# Nanobody design against a Bacillota acetyltransferase

The target is a ribosomal protein N-acetylase from Bacillota.

Target sequence: MDGIKNMKIETSRLIIRPYMEDDLIDCFRLMQDKELFKYLDMDVMSFEEYKGLFNWLIDSYNKGFDEDFKYSFNITLKESGAHIGWCGVGVSNCLPHYKEIYYLIGRDHWGKGYAKEATVALLEYSFNTIGLNEIAALCKLENIASKKVIENMGLKYRYMVEGLPEELDFYNGEPFFSLTKDEYIKHSI

Starting nanobody, numbered sequentially along the chain: EVQLVESGGGLVQPGGSLRLSCAASGYISSDYPMGWYRQAPGKGREFVAAITWLGSTDYADSVKGRFTISRDNSKNTVYLQMNSLRAEDTAVYYCAAYNPAPVVKRYWGQGTQVTVSS

Predicted starting complex, target first:
Amino acid sequence: MDGIKNMKIETSRLIIRPYMEDDLIDCFRLMQDKELFKYLDMDVMSFEEYKGLFNWLIDSYNKGFDEDFKYSFNITLKESGAHIGWCGVGVSNCLPHYKEIYYLIGRDHWGKGYAKEATVALLEYSFNTIGLNEIAALCKLENIASKKVIENMGLKYRYMVEGLPEELDFYNGEPFFSLTKDEYIKHSI
Amino acid sequence: EVQLVESGGGLVQPGGSLRLSCAASGYISSDYPMGWYRQAPGKGREFVAAITWLGSTDYADSVKGRFTISRDNSKNTVYLQMNSLRAEDTAVYYCAAYNPAPVVKRYWGQGTQVTVSS
């Protein structure tokens, strides 16, 4: 509860903040682009279906930093207020001992460094304000763009994920990356 | 393993009521969003209702005011109270749960038949 609902991260071009009810339509429209899910285990949702998920995303801010949280945040451009994507940090879908950092940027906004800008800022907030000791990321091996974003945050390759049960098989074969707080501090100094 | 087990379907006259239950087990955490979908013969599966573990709800317009979703987190079970049933509510009703990572993965139950007919 210690301020995640009132969190606001500003970068040079971006505002990262909790979802609000008024974001629903713009967030829904972003999630209609099936090309964004090329490397994700997801289909396009109807508006009514997405509204249920959106309510959950807002309710998730009631979890404290010491719980198994899964926070997702709106990314907007400072200049226009336009919603361009989301980023988040929370319990990994497949490796529940870890918190993952994740993101999605709308296709109209690719190639402008927004994913790096957002994830680097969220990484800093996650270590320094939330107080995480280690942050992980996974991506499909073929997802070169996500791999670059992960590496630009300073996360280090550790191993390939394998041996997950059938309901999590989508994640088998993904490289696992992580960064400890100690490693992060060394790079920041 | 993930299991979603629906119950409570049946035959009912127009204007009648039914209460559906869905018990979740396995990988489905008690804080996952859960909901109900339905599929009438020859139609696609359509959204009916959803609920978070904190009780935030959403309903399809076609059922709003007649159906009430609720949950018992201690039993990891969701309910759908269906009142004022109409012939167009006839369908197989499916329980769903969602892994709420940034990208939703849906888990489905086997379905329970609801038939509204005189």
């Amino acid at each position: 509860m210690d301020g995640i609902k009132n969190m606001k991260i500003e970068t040079s071009r971006l505002i990262i903040r909790p979802y609000m009810e008024d974001d629903l339509i713009d967030c829904f429209r972003l999630m209609q682009d099936k090309e964004l899910f090329k490397y994700l285990d997801m289909d396009v949702m109807s508006f009514e279906e997405y509204k249920g998920l959106f309510n959950w995303l807002i309710d998730s801010y009631n979890k404290g930093f010491d719980e198994d949280f899964k926070y997702s945040f709106n990314i907007t451009l400072k200049e226009s207020g336009a919603h361009i994507g989301w980023c988040g940090v929370g319990v990994s879908n497949c490796l529940p001992h870890y918190k993952e950092i994740y993101y999605l940027i709308g296709r109209d906004h690719w190639g402008k460094g927004y994913a790096k800008e957002a994830t680097v800022a969220l990484l800093e907030y996650s270590f320094n304000t939330i107080g995480l000791n280690e942050i992980a990321a996974l991506c499909k091996l073929e997802n070169i763009a996500s791999k670059k974003v992960i590496e630009n945050m300073g996360l280090k390759y550790r191993y390939m994920v394998e041996g997950l049960p059938e309901e999590l098989d989508f994640y088998n074969g993904e490289p696992f990356f992580s960064l400890t707080k100690d490693e992060y501090i060394k790079h920041s100094i | 393993e993930v299991q979603l087990v629906e119950s409570g379907g049946g035959l009912v006259q127009p204007g009648g009521s039914l209460r559906l239950s869905c018990a979740a087990s396995g990988y489905i955490s008690s804080d996952y969003p859960m909901g109900w979908y339905r599929q009438a013969p020859g139609k696609g599966r359509e959204f009916v209702a959803a609920i978070t573990w904190l009780g935030s709800t959403d309903y399809a317009d076609s059922v709003k005011g007649r159906f009430t979703i609720s949950r018992d987190n201690s039993k990891n079970t969701v309910y759908l109270q269906m009142n004022s049933l109409r012939a167009e509510d006839t369908a197989v009703y499916y329980c769903a749960a969602y892994n709420p990572a940034p990208v939703v993965k849906r888990y489905w139950g086997q379905g329970t038949q609801v038939t509204v007919s005189s």

However plausible, the structures and binding effects here are all computed, not measured.

## Around target W56 and K63

Binder D31 forms a salt bridge with target K63 and a backbone hydrogen bond to target W56, which binder P33 rests against. Do D31V and P33V cost any predicted binding?

Result: Yes, a great deal. No reliable pose emerges, possibly because valine cannot pair with lysine's charge.

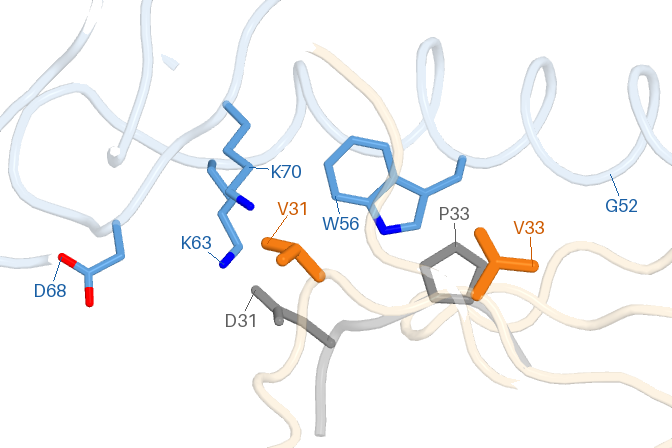
D31V and P33V overlaid on the starting pose near target W56 and K63, with old side chains gray, new ones orange and target residues blue. These views use one predicted model apiece and draw its polar contacts as dashes; the description keeps to bonds found in a majority of the models.

Binder T52 hydrogen-bonds to target D59, binder D58 pairs with target K51, and binder V103 contacts target D41 and M42. Would T52N, D58F and V103I help or hurt the modelled interaction?

Result: Hurt, badly. With the binder's placement uncertain, contacts cannot single out a cause.

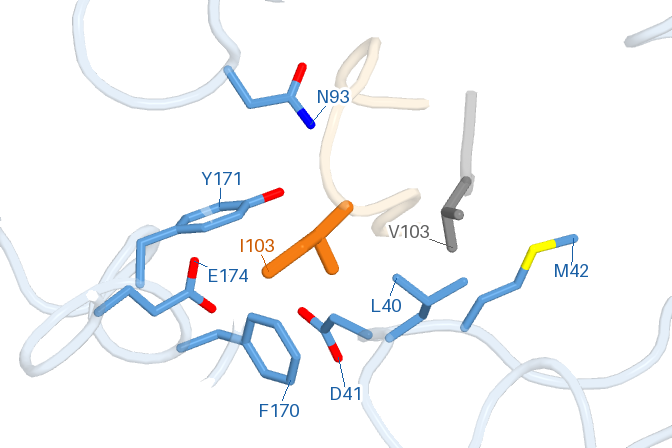
V103I overlaid on the starting pose near target D41 and M42.

Binder T52 also lies against target N55 and W56, while binder A101 grazes target K70 and N93. Would you expect T52N with A101W to loosen the hold?

Result: Yes, the predicted hold loosens sharply, leaving no dependable pose. Two setbacks sharing T52N cast suspicion on it, though tryptophan's bulk could also matter.

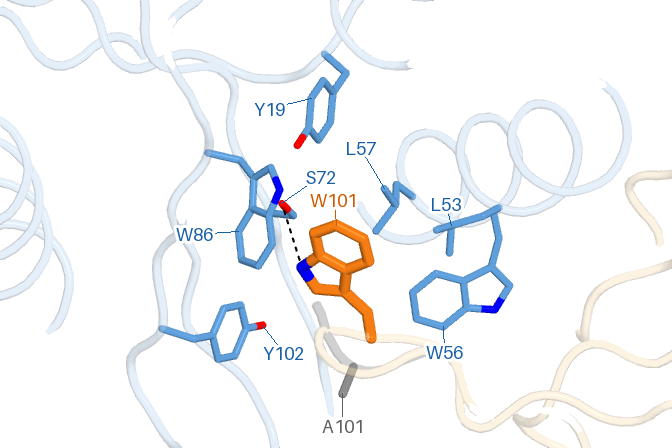
A101W near target W56, W86 and Y102.

D31E lengthens the acid paired with target K63, and K105N replaces a lysine brushing target D41 and E167. If built, would this mutant be expected to beat the running best?

Result: Probably not; it is predicted to fall short. Its pose is unresolved, so keeping the charge at binder position 31 may not suffice.

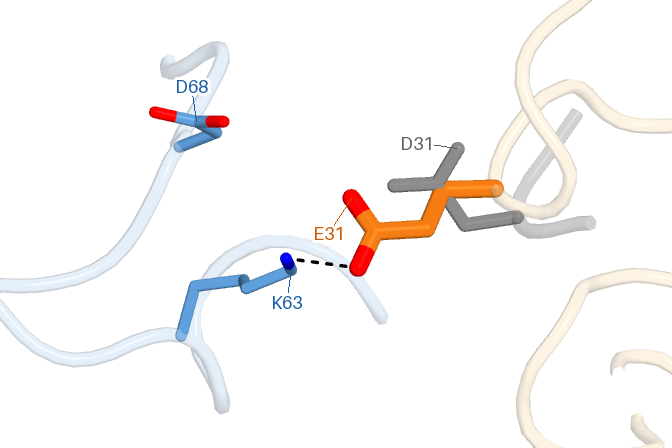
D31E beside target K63 and D68.

## CDR2, CDR3 and the surface near target K70

Binder L54 touches target D59 and N62, and binder N99 hydrogen-bonds to target K70. Is the L54M, N99A mutant a stronger predicted binder?

Result: Yes, stronger in the model, and it becomes the running best. Methionine keeps leucine's partners. Alanine makes no lasting contact, but binder P100 and V103 gain backbone hydrogen bonds to target K70 and N93, respectively, suggesting that CDR3 settles more snugly.

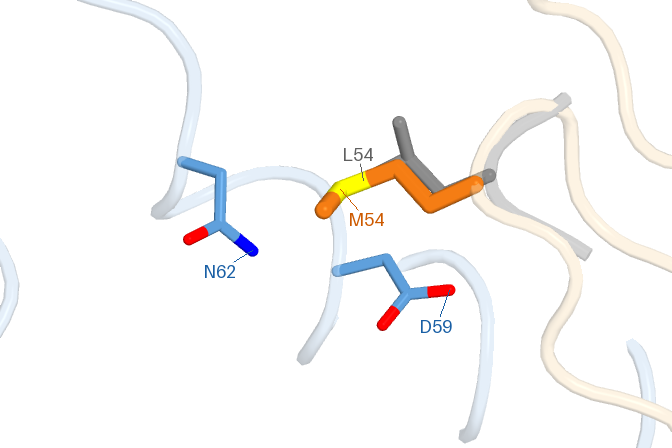
L54M beside target D59 and N62.

Binder D31 pairs with target K63, binder P102 meets target Y102, and binder V103 bonds through its backbone to target N93. Is D31T with P102D and V103P a predicted upgrade?

Result: No, a steep downgrade, without a trustworthy pose. Threonine lacks the charge, aspartate may resist burial, and proline restricts the backbone; any could contribute.

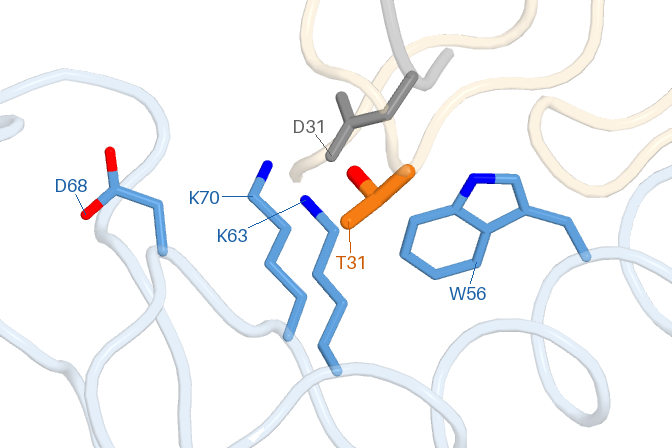
D31T overlaid on the running best's pose near target W56 and K63.

Binder D31 engages target W56 and K63, binder Y32 skims target W56, and binder Y98 touches target M45 and hydrogen-bonds to target E49. Do D31S, Y32V and Y98F cost any predicted binding?

Result: Yes, much is lost, and no clear pose remains. Removing both aspartate's charge and Y98's hydroxyl plausibly breaks polar links.

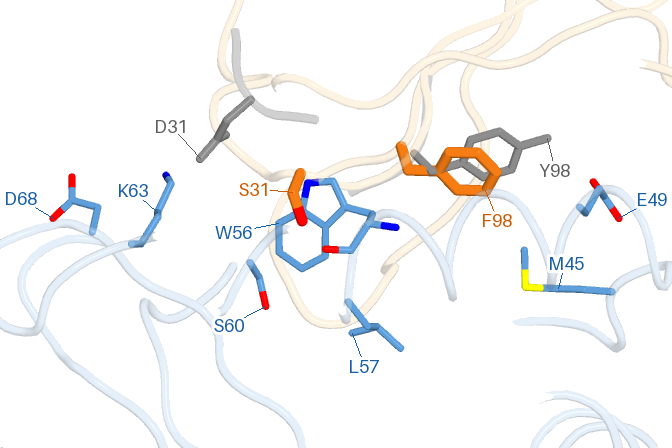
D31S and Y98F overlaid on the running best's pose near target M45, E49 and K63.

Binder M54 contacts target D59 and N62, binder A99 has no steady partner, and binder K105 now pairs with target D41. Would M54L, A99N and K105R help or hurt the modelled interaction?

Result: Hurt. Arginine keeps the salt bridge and asparagine regains target K70, but the backbone bonds from binder P100 and V103 vanish. Those bonds may matter more than asparagine's.

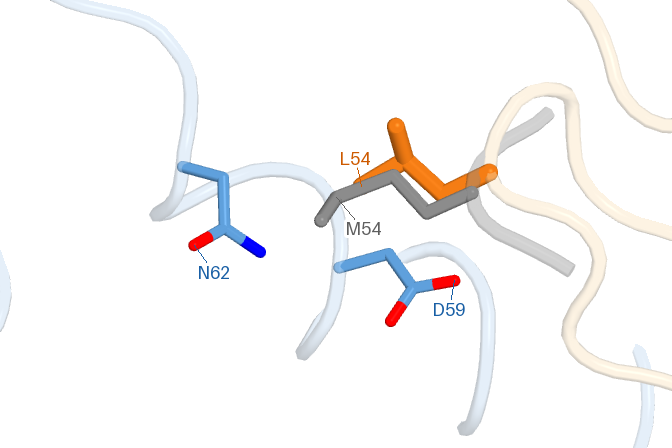
M54L beside target D59 and N62.

## The target helix and neighboring loops

Binder W53 covers target W56, D59, S60 and K63; binder D58 pairs with target K51; binder A101 bonds through its backbone to target K70. Would you expect W53R, D58S and A101P to loosen the hold?

Result: Yes, greatly, by prediction. All three new residues make only glancing contact, and binder D31 and T52 lose packing. Arginine may be a poor substitute for an aromatic ring beside the positive target K63.

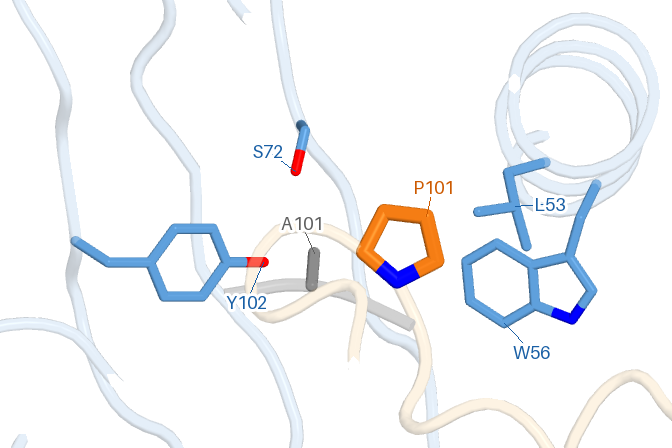
A101P near target L53, W56 and S72.

D58N neutralizes the acid paired with target K51, and V104I enlarges a side chain touching target M42, M45 and L53. If built, would this mutant be expected to beat the running best?

Result: Most likely, yes, by a wide predicted margin, and both changes carry forward. Asparagine hydrogen-bonds to the backbone of target E48, while isoleucine contacts target M42 and L53. Less charge near the acidic E48, fuller hydrophobic packing, or both may explain the gain.

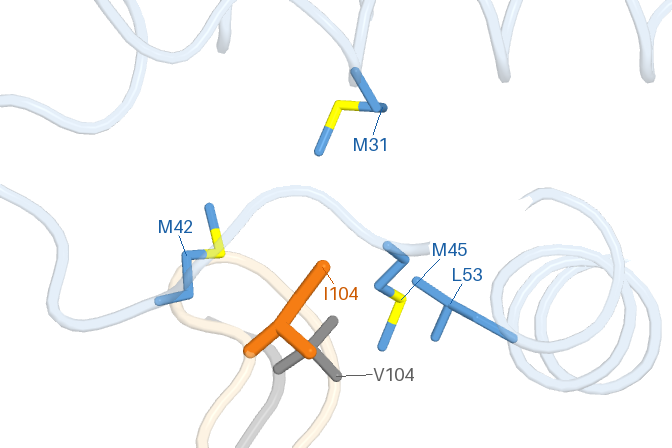
V104I among target M31, M42, M45 and L53.

Binder Y27 lies on target P165, E167 and L168, binder Y98 on target M45, and binder P102 on target E100 and Y102. Is the Y27H, Y98D, P102I mutant a stronger predicted binder?

Result: No, it is computed to be weaker. Histidine adds a hydrogen bond to target E167 and isoleucine meets target W86 and Y102, but aspartate finds no steady partner. CDR3 also loses backbone bonds to target K70 and N93, perhaps outweighing the gains.

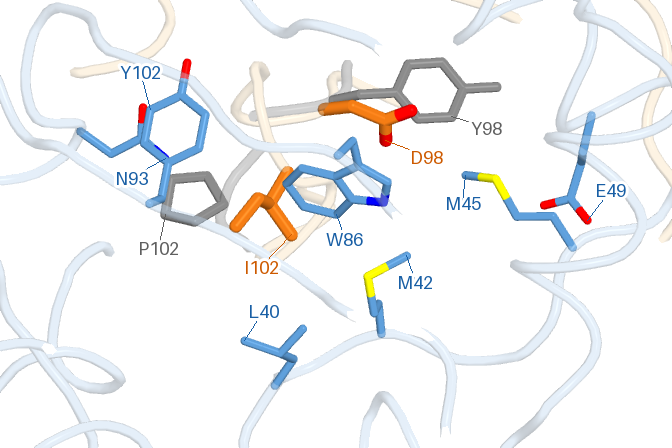
P102I and Y98D near target M45, E49, W86 and Y102.

Binder W53 spans target W56, D59, S60 and K63, while binder A101 touches target K70, W86 and Y102. Is W53F with A101P a predicted upgrade?

Result: No, more of a sidegrade, so the running best stands. Phenylalanine keeps tryptophan's partners, and proline keeps alanine's while adding target W56. The earlier setback involving A101P therefore more likely reflects W53R or D58S.

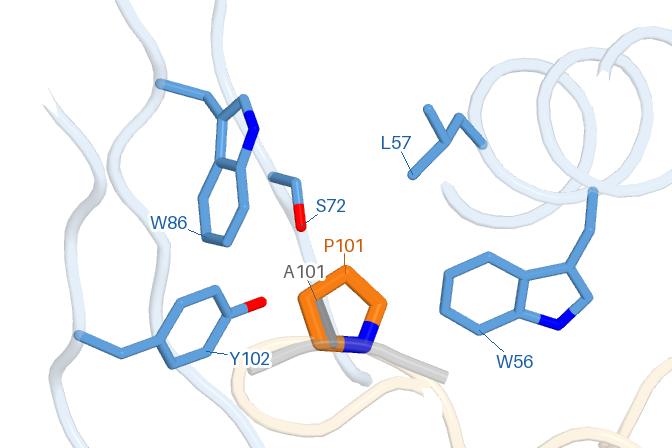
A101P near target W56, W86 and Y102.

Binder Y27 rests on target P165, E167 and L168, and binder Y107 grazes the latter two. Binder S56 hydrogen-bonds to target D59. Do Y27R, S56A and Y107H cost any predicted binding?

Result: Yes, modelled binding drops. Arginine only skims the target loop, histidine lacks a stable contact, and alanine touches target N55 but cannot bond to D59. Lost ring packing and the missing serine hydroxyl are both plausible causes.

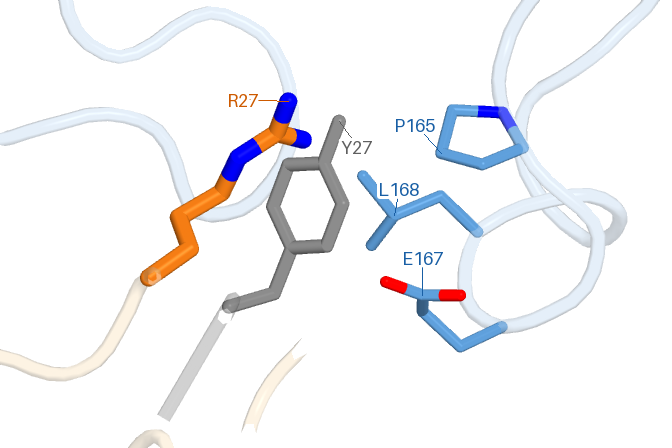
Y27R beside target P165, E167 and L168.

## The helix face around target N55 and W56

Binder D31 pairs with target K63, binder S56 bonds to target D59, and binder T57 makes a backbone hydrogen bond to target N55. Would D31G, S56A and T57I help or hurt the modelled interaction?

Result: Hurt, severely, with no convincing pose. Every mutant replacing D31 shares that uncertainty, suggesting an anchoring role, although each carries other changes too.

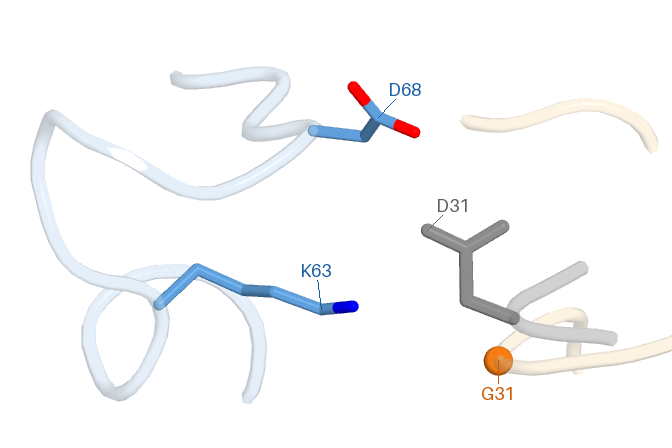
D31G near target K63 and D68.

Binder P33 and P100 both touch target W56, the latter also bonding to target N93, and binder A50 brushes target G52. Would you expect P33L, A50S and P100M to loosen the hold?

Result: No, the predicted hold tightens, giving a new running best. Leucine covers target G52, L53 and W56. Methionine contacts target L53 and W56, with backbone bonds to target K70 and N93. Serine still barely reaches the target, so broader hydrophobic coverage seems the likelier reason.

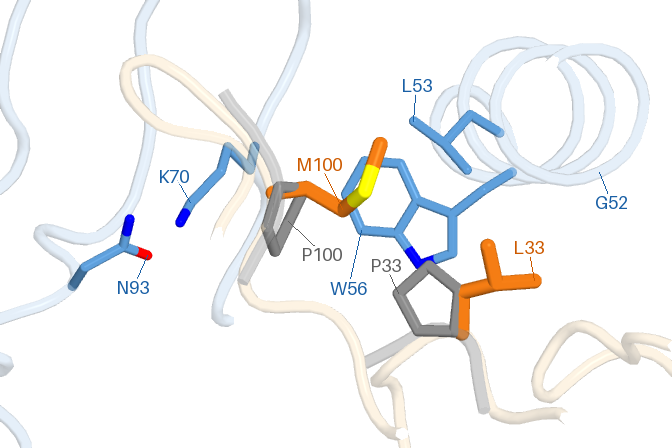
P100M and P33L near target G52, L53, W56, K70 and N93.

M100A trims that methionine against target L53 and W56, and K105V removes the lysine paired with target D41. If built, would this mutant be expected to beat the running best?

Result: Probably not; its predicted binding falls short. Alanine keeps both helix partners but loses the backbone bonds, and valine touches target N93 with no salt bridge. Either loss could be responsible.

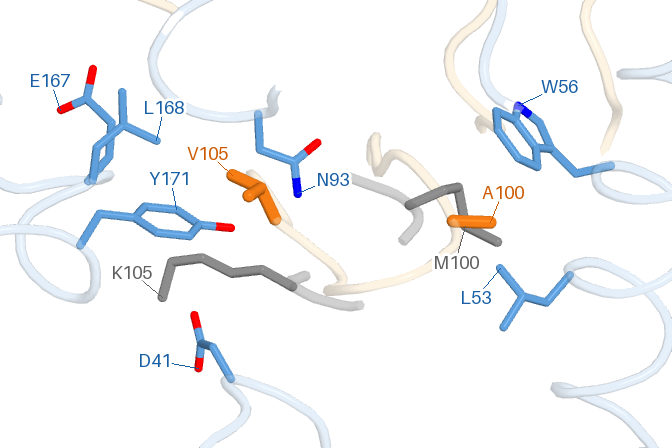
M100A and K105V near target D41, L53, W56 and N93.

## The whole interface

The best design combines P33L, A50S, L54M, D58N, N99A, P100M and V104I. It is predicted to bind far better than the start, with a confidently modelled interface.

Final sequence: EVQLVESGGGLVQPGGSLRLSCAASGYISSDYLMGWYRQAPGKGREFVASITWMGSTNYADSVKGRFTISRDNSKNTVYLQMNSLRAEDTAVYYCAAYAMAPVIKRYWGQGTQVTVSS

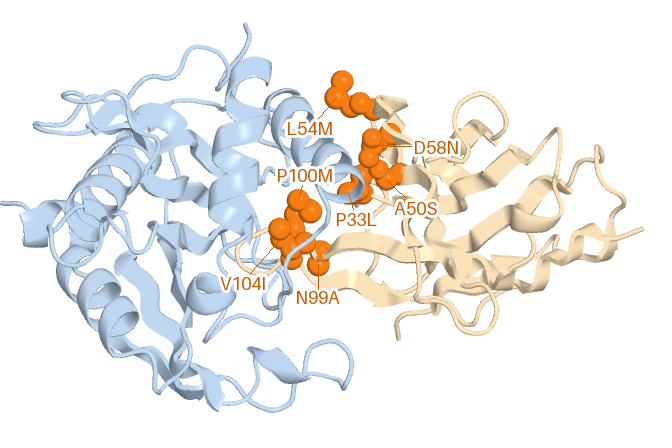
The final complex, with the target pale blue, the binder pale orange and side chains differing from the start as orange spheres.

The predictions favor hydrophobic side chains at binder positions 33, 100 and 104, covering target M42, L53 and W56, and an aromatic ring at binder position 53. Around these, they favor binder D31 opposite target K63, hydroxyls at binder positions 52 and 56 facing target D59, neutral asparagine at binder position 58, and a positive charge at binder position 105 for target D41. Alanine at binder position 99 appears to help CDR3's backbone reach target K70 and N93.

They disfavor replacing binder D31 or T52, putting arginine in place of binder Y27 or W53, and adding acids at binder positions 98 or 102. Because the changes come in groups, each single-position preference remains an inference.